# Mutating a minibinder against an MGMT family protein

The target is an MGMT family protein from Neisseriales, possibly a single domain of it.

Target sequence: MVSAATIKEAVYLVVAAIPSGHVMTYGDIAAMAGWPGRARMVGQLLGSLPEDTQLPWWRVVNAGRTISRRGLTGHDDLQRLILVEEGVTFETNHKIPLRYFYRPASVG

Starting binder, 72 residues: NREEEEEEFVRYFVRLIREIRRLDDDDDEEFERLLRELERLLRFLERNPRARRYQAPAERLYERVKRRLERR

Here is the predicted structure of the unmutated complex.
Amino acid sequence: MVSAATIKEAVYLVVAAIPSGHVMTYGDIAAMAGWPGRARMVGQLLGSLPEDTQLPWWRVVNAGRTISRRGLTGHDDLQRLILVEEGVTFETNHKIPLRYFYRPASVG
Amino acid sequence: NREEEEEEFVRYFVRLIREIRRLDDDDDEEFERLLRELERLLRFLERNPRARRYQAPAERLYERVKRRLERR
Repeated sequence: MVSAATIKEAVYLVVAAIPSGHVMTYGDIAAMAGWPGRARMVGQLLGSLPEDTQLPWWRVVNAGRTISRRGLTGHDDLQRLILVEEGVTFETNHKIPLRYFYRPASVG
Repeated sequence: NREEEEEEFVRYFVRLIREIRRLDDDDDEEFERLLRELERLLRFLERNPRARRYQAPAERLYERVKRRLERR
């Protein structure tokens, strides 16, 4: 039986590994952590991070390769600008190009 | 009003990032000014738990700007 604490630890390790200038989707994080199909769970875990977290939560984006824009104003803009400062370029349709997506399984 | 303070913080941080993006590598005075503004931002975060989740990205930005100045 796998506990919620084990899932949380795996997700945190994946997120911690995202380098500056790169992003991952919630779904990619879930799959890499060993829990494919659990994107919503990843979102809930990241939403409950301690306020003083050192995890790079701003590098996590939705499946449409966008930051959420559901009525959030300043905070969405801030996340976008933090990513821009790390070297990410947003397309005019607010999507992040695939070249910024972190692909840690480059063994072959 | 704590919600208004958080909103003001977010706008201030957005403004600083935009100014850093416009920063000319030859403008030492502007580098020093922006580093002082980032230090002020970091002190605000230490006192305001509602915005503290931005501590890590603010610290990383500060270190990046500082390294940019030192490399010139």

The target's site combines a helix, bearing hydrophobic Leu78, Leu81 and Ile82 beside acidic Asp77 and Glu85, with loops around Glu51, Trp57 and Gly74. The binder meets it with helices 1 and 3.

All structures and outcomes here are computed, not measured: effects on binding are estimated by evaluating modelled interfaces. Each variant is made from the running best and compared with it. Mutated residues always belong to the binder.

## Val10 to Ile, Ala56 to Ile

Problem: What do two larger hydrophobic side chains do to the starting design?

Solution: Predicted affinity rises, and both mutations enter the running best. Ile10, in helix 1, keeps valine's contacts with target Gly74, His75 and Leu78 and adds Leu72, which binder Glu3, Glu6 and Glu7 now also reach. In helix 3, alanine only grazes target Trp58, whereas Ile56 rests against it and Gln54. Fuller packing probably helps, though neither mutation is tested alone.

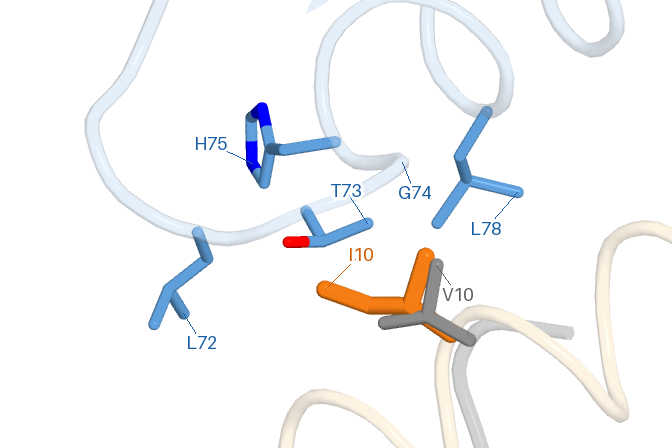
Val10 to Ile near target Leu72, His75 and Leu78, with the old side chain gray, the new one orange and target residues blue. These views use one predicted model apiece and draw its polar contacts as dashes; the text counts only contacts that most of the models share.

## Arg18 to Ile, Pro57 to Ala

Problem: How does the design respond to one mutation in each contacting helix?

Solution: Predicted affinity falls sharply, and the variant cannot be placed reliably. In the running best, Arg18 forms a salt bridge with target Asp77, despite nearby positive Arg80, and Pro57 lies against target Trp58 and Ile82. Either loss could matter.

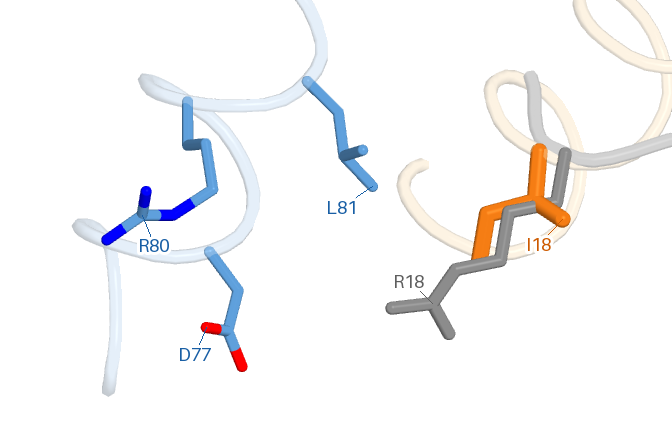
Arg18 to Ile beside target Asp77, Arg80 and Leu81.

## Ile10 to Tyr, Val14 to Lys

Problem: What follows from adding a ring and a positive charge to helix 1?

Solution: There is a large decrease in predicted affinity. Lys14 keeps valine's contacts and adds a salt bridge to target Asp77, but Tyr10 loses target Leu72 and Gly74, and the binder's three glutamates also leave Leu72. The ring may fit poorly, outweighing the new charge pair.

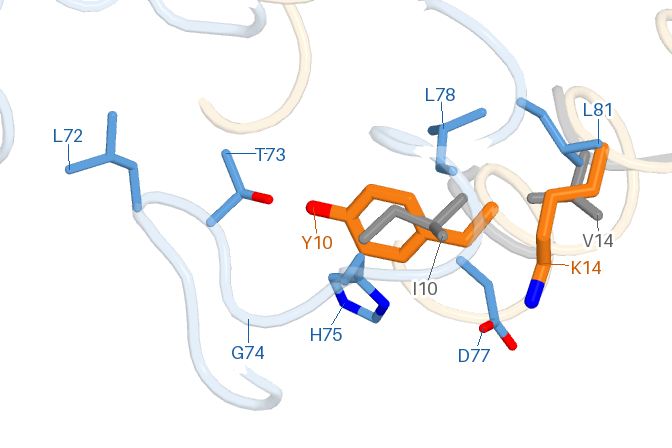
Ile10 to Tyr and Val14 to Lys, with target Leu72, Asp77 and Leu78.

## Ile17 to Leu, Arg21 to Gln

Problem: How do these mutations opposite the target helix fare?

Solution: Predicted affinity increases, and both are carried forward. Leu17 touches target Leu81 and Glu85, as isoleucine does. Where arginine makes only glancing contact, Gln21 meets target Val84 and hydrogen-bonds to Glu85 and the Leu81 backbone. These bonds are a plausible cause, although leucine may contribute.

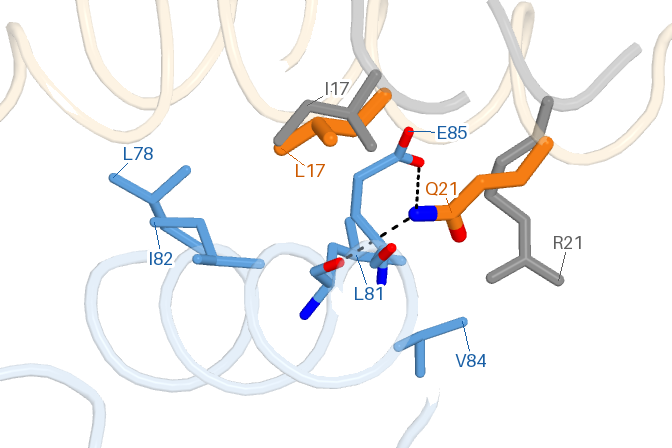
Ile17 to Leu and Arg21 to Gln, with target Leu81, Val84 and Glu85.

## Glu6 to Asp, Glu7 to Ile

Problem: What happens when one glutamate shortens and its neighbour turns hydrophobic?

Solution: Predicted affinity falls steeply. Both glutamates touch target Leu72 in the running best. That contact may be disturbed, but the variant gives no dependable structure to check.

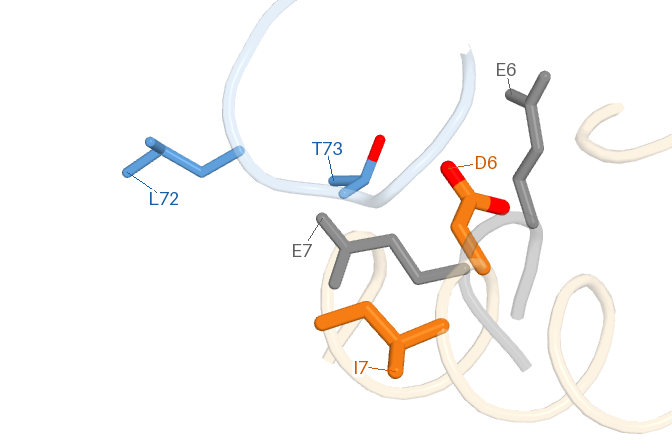
Glu6 to Asp and Glu7 to Ile near target Leu72 and Thr73.

## Leu17 to Asn, Arg60 to Gln

Problem: What is the effect of neutral amides at these positions?

Solution: Predicted affinity decreases greatly, leaving the binding geometry uncertain. The mutations remove Leu17, which covers target Leu81 and Glu85, and Arg60, which forms a salt bridge with target Glu86. Polar asparagine is probably a poor partner for the target's leucine.

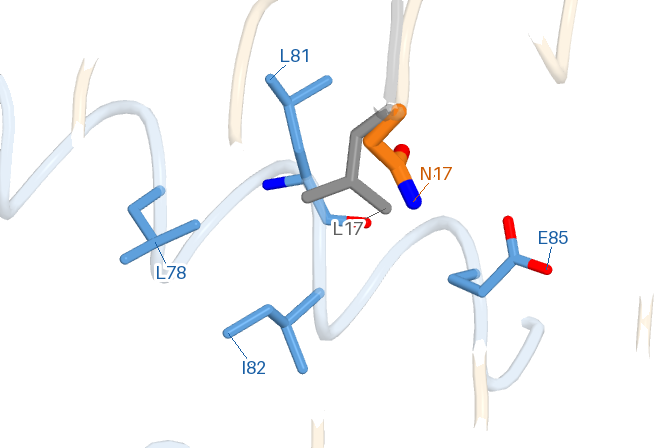
Leu17 to Asn, overlaid on the earlier pose, with target Leu81 and Glu85.

## Val14 to Ser, Glu59 to Arg

Problem: What comes of pairing a small polar residue with a charge reversal?

Solution: Predicted affinity is essentially unchanged, so the running best stands. Valine contacts target Asp77, Leu78 and Leu81, while Ser14 only skims the leucines. Neither residue at binder position 59 engages the target steadily. New contacts, including a hydrogen bond from binder Tyr54 to target His75, may offset losses here and at target Glu51 and Asp52.

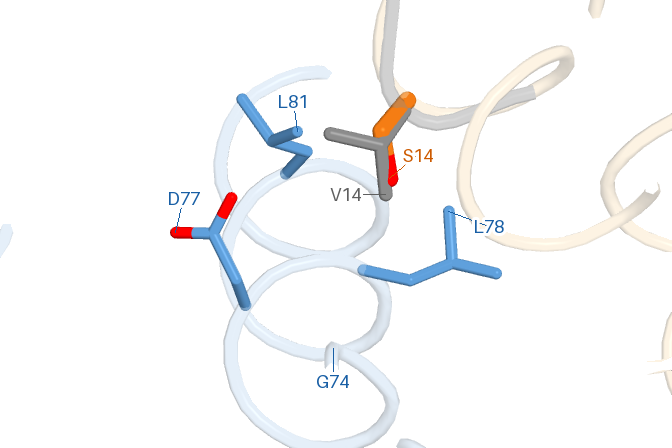
Val14 to Ser beside target Asp77, Leu78 and Leu81.

## Glu7 to Asp, Gln21 to Arg

Problem: How does a shorter acid combine with the original arginine?

Solution: Predicted affinity falls a long way. Arg21 still touches target Val84 but lacks glutamine's hydrogen bonds. Asp7 meets target Thr73 instead of Leu72, which binder Glu3, Glu6 and Ile10 also lose. Either change could be responsible.

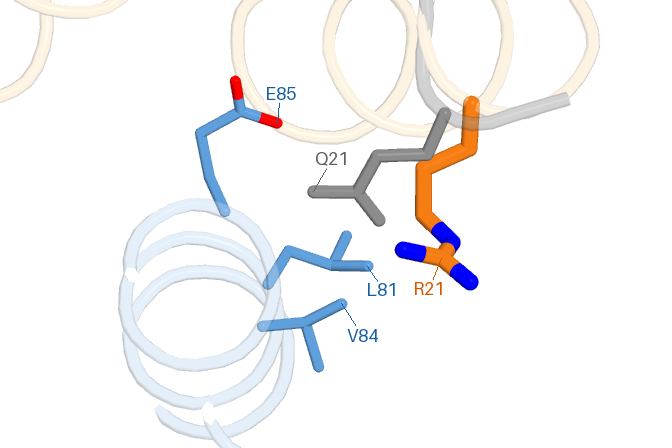
Gln21 to Arg with target Leu81, Val84 and Glu85.

## Glu3 to Asp, Arg50 to Pro, Tyr54 to Arg

Problem: What results from mutating helix 1, a loop and helix 3 together?

Solution: The result is a steep fall in predicted affinity, with no trustworthy placement. Beforehand, Glu3 touches target Leu72, Arg50 pairs with target Glu51, and Tyr54 nestles against target Trp57, His75 and Leu78. Arginine may suit that largely hydrophobic patch poorly, and proline may constrain the loop.

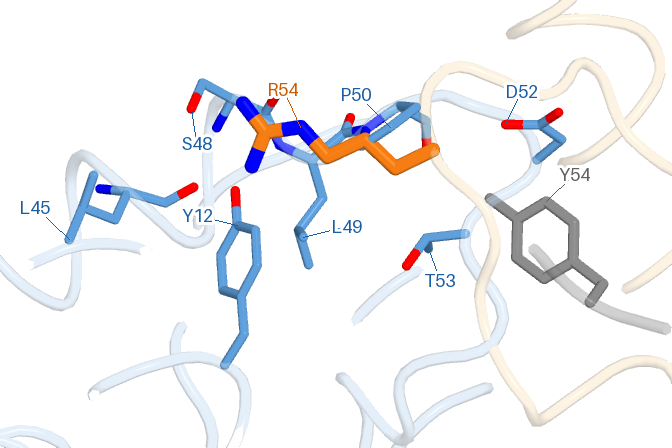
Tyr54 to Arg, overlaid on the earlier pose, near target Leu49, Pro50 and Thr53.

## Gln21 to Lys, Arg50 to Asn

Problem: What if helix 1 gains a positive charge while the loop gives one up?

Solution: Predicted affinity decreases sharply. Lys21 only brushes target Val84, without glutamine's hydrogen bonds, and Asn50 loses the salt bridge to target Glu51. Nearby target Glu85 does not pair with the lysine, suggesting that geometry matters more than charge here.

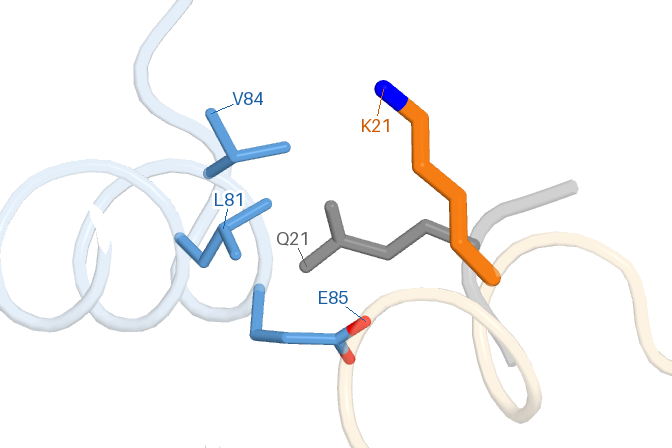
Gln21 to Lys with target Leu81, Val84 and Glu85.

## Glu7 to Gly, Arg52 to Ser, Pro57 to Ala

Problem: How do three smaller residues affect the design?

Solution: Predicted affinity falls, and the binder shifts. Helix 1 leaves target Leu72 as Gly7 makes a backbone hydrogen bond with target Gly74. Ser52 loses arginine's contact with target Asp52, and Ala57 meets target Trp57 instead of Trp58 and Ile82. The new contacts apparently do not compensate.

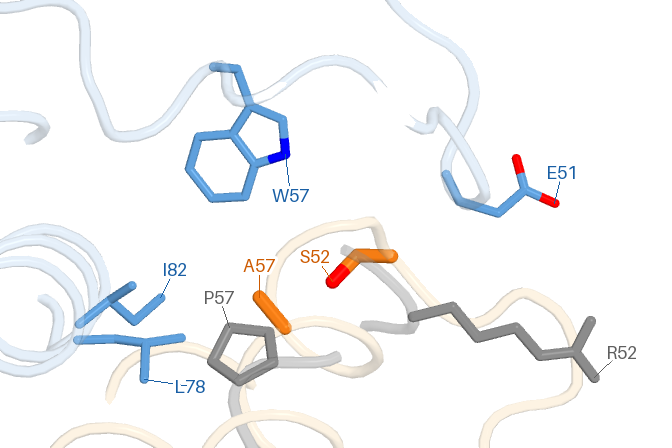
Pro57 to Ala and Arg52 to Ser, with the old binder overlaid on the new pose, near target Glu51, Trp57 and Ile82.

## Val14 to Ser, Ala51 to Phe, Glu59 to Gln

Problem: How does Ser14 fare alongside a loop aromatic and a neutral amide?

Solution: Predicted affinity rises, and all three join the running best. Ser14 again gives up valine's packing, Phe51 hardly reaches target Glu51, like alanine, and position 59 still has no steady partner. Elsewhere, binder Arg2 replaces Arg50 in the salt bridge to target Glu51, and binder Tyr54 hydrogen-bonds to target His75. The mutated residues' own contacts do not explain the gain.

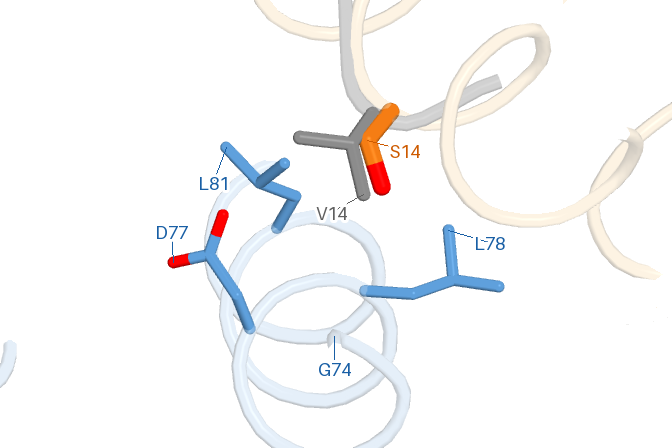
Val14 to Ser near target Gly74, Asp77, Leu78 and Leu81.

## Phe13 to Trp, Arg60 to Gln

Problem: What do a larger ring in helix 1 and an amide in helix 3 bring?

Solution: They bring a large fall in predicted affinity. Trp13 keeps target Leu78 and adds Ile82. Gln60 trades arginine's hydrogen bond to target Ser20 for bonds to Arg59 and Glu86. These look favorable, so the cost may lie elsewhere: binder Arg53 loses target Pro50 and Thr53, and binder Arg64 loses packing against target Glu85.

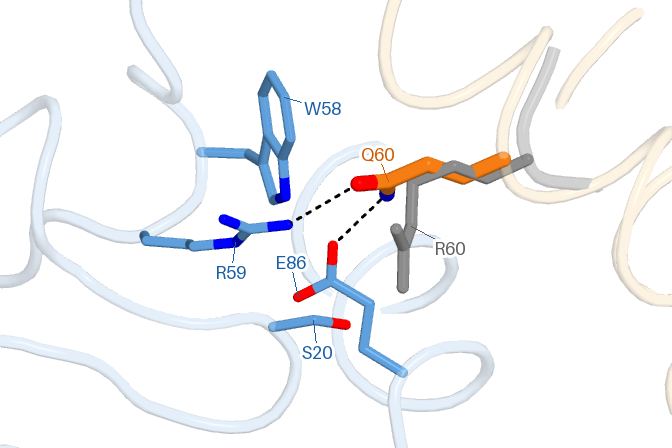
Arg60 to Gln among target Ser20, Trp58, Arg59 and Glu86.

## Ile10 to Gln, Ser14 to Phe

Problem: What if these positions exchange polar and hydrophobic character?

Solution: Predicted affinity decreases steeply, and no reliable complex emerges. Glutamine may not reproduce isoleucine's fit between target Leu72 and Leu78, while phenylalanine may crowd the target helix that serine only skims.

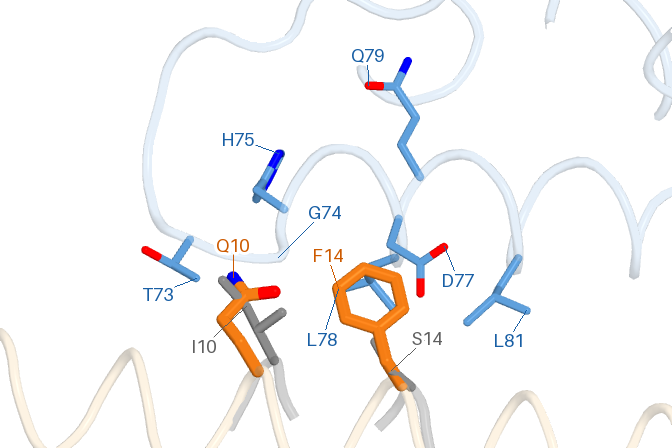
Ile10 to Gln and Ser14 to Phe, overlaid on the earlier pose, with target His75, Leu78 and Leu81.

## Ile10 to Met, Arg50 to Ala, Arg53 to Trp

Problem: How does methionine fare when two arginines also become nonpolar?

Solution: Predicted affinity falls far below the running best, and the binder's position is unresolved. Arg53 had lain against target Thr53 and Trp57, hydrogen-bonding to the Pro50 backbone and, through its own backbone, to target Glu51 and Trp57. Tryptophan may disrupt this network, though Ile10's packing and Arg50's contact with target Glu51 are also at stake.

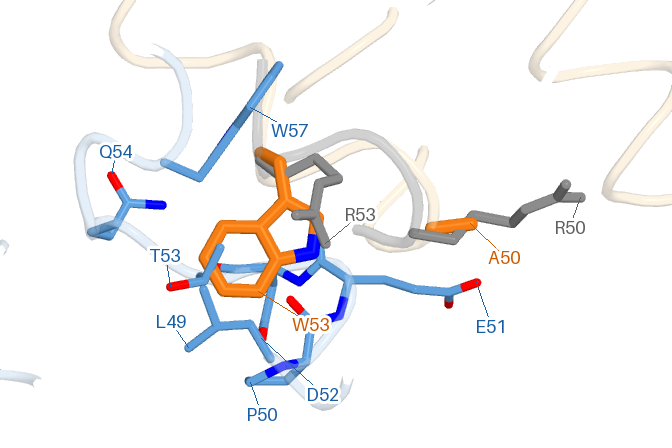
Arg53 to Trp and Arg50 to Ala, overlaid on the earlier pose, with target Pro50, Glu51 and Trp57.

## Arg53 to Trp, Tyr54 to Met

Problem: What happens when these helix 3 neighbours change together?

Solution: Predicted affinity decreases greatly, with no convincing arrangement of the complex. Arginine's fit to the target loop is probably lost, and methionine lacks the hydroxyl and ring that suit tyrosine to target His75, Trp57 and Leu78. Both Trp53 variants fare poorly, but neither isolates that mutation.

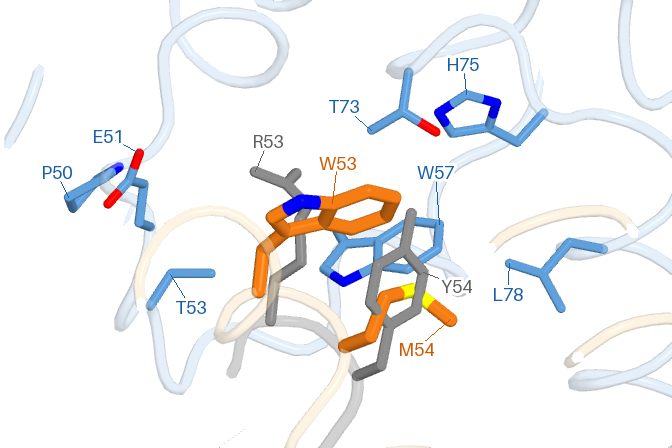
Arg53 to Trp and Tyr54 to Met near target Pro50, Trp57, His75 and Leu78.

## Arg50 to Met, Ile56 to Thr

Problem: What is the effect of an uncharged loop residue and a hydroxyl in helix 3?

Solution: Predicted affinity decreases. Met50 retains little of arginine's contact with target Glu51, and binder Arg53 loses target Thr53. Thr56 still touches target Trp58 but replaces packing against Gln54 with a hydrogen bond, which may not repay the lost hydrophobic surface.

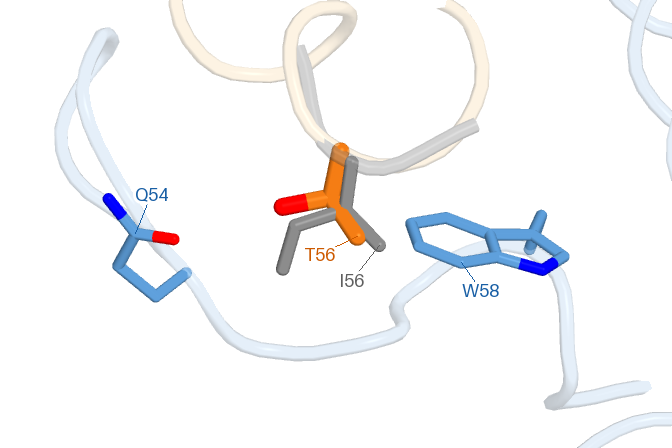
Ile56 to Thr beside target Gln54 and Trp58.

## What this target wants from a binder

The overall best is the variant that adds Ser14, Phe51 and Gln59 to the earlier Ile10, Ile56, Leu17 and Gln21. Its predicted affinity is far above the starting design's, and its interface is modelled with confidence.

Final sequence: NREEEEEEFIRYFSRLLREIQRLDDDDDEEFERLLRELERLLRFLERNPRFRRYQIPAQRLYERVKRRLERR

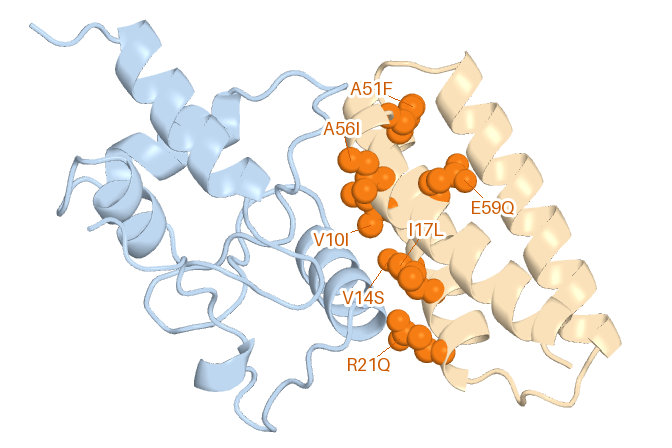
The final complex, with the target pale blue, the binder pale orange and side chains that differ from the start as orange spheres.

In helix 1, the predictions favor moderately sized hydrophobic residues: Ile10, Phe13 and Leu17 cover target Leu72, Leu78 and Leu81. Around them, binder Glu3, Glu6 and Glu7 reach target Leu72, binder Arg2 and Arg18 pair with target Glu51 and Asp77 respectively, and neutral Gln21 hydrogen-bonds to target Leu81 and Glu85. Binder position 14 accepts small valine or serine.

In helix 3, they favor Arg53 against the target loop, aromatic Tyr54 between target Trp57 and Leu78, and nonpolar Ile56 and Pro57 against target Trp58. Binder Arg60 hydrogen-bonds to target Ser20, while binder Leu61 and Arg64 engage target Glu85.

Because mutations come in groups, advice on single positions is tentative. The predictions disfavor variants with polar residues at binder positions 10, 17 or 56, larger rings at 13 or 53, bulky residues at 14, positive charge at 21, or replacements for Glu7. An added salt bridge or hydrogen bond does not ensure higher predicted affinity when existing contacts are lost.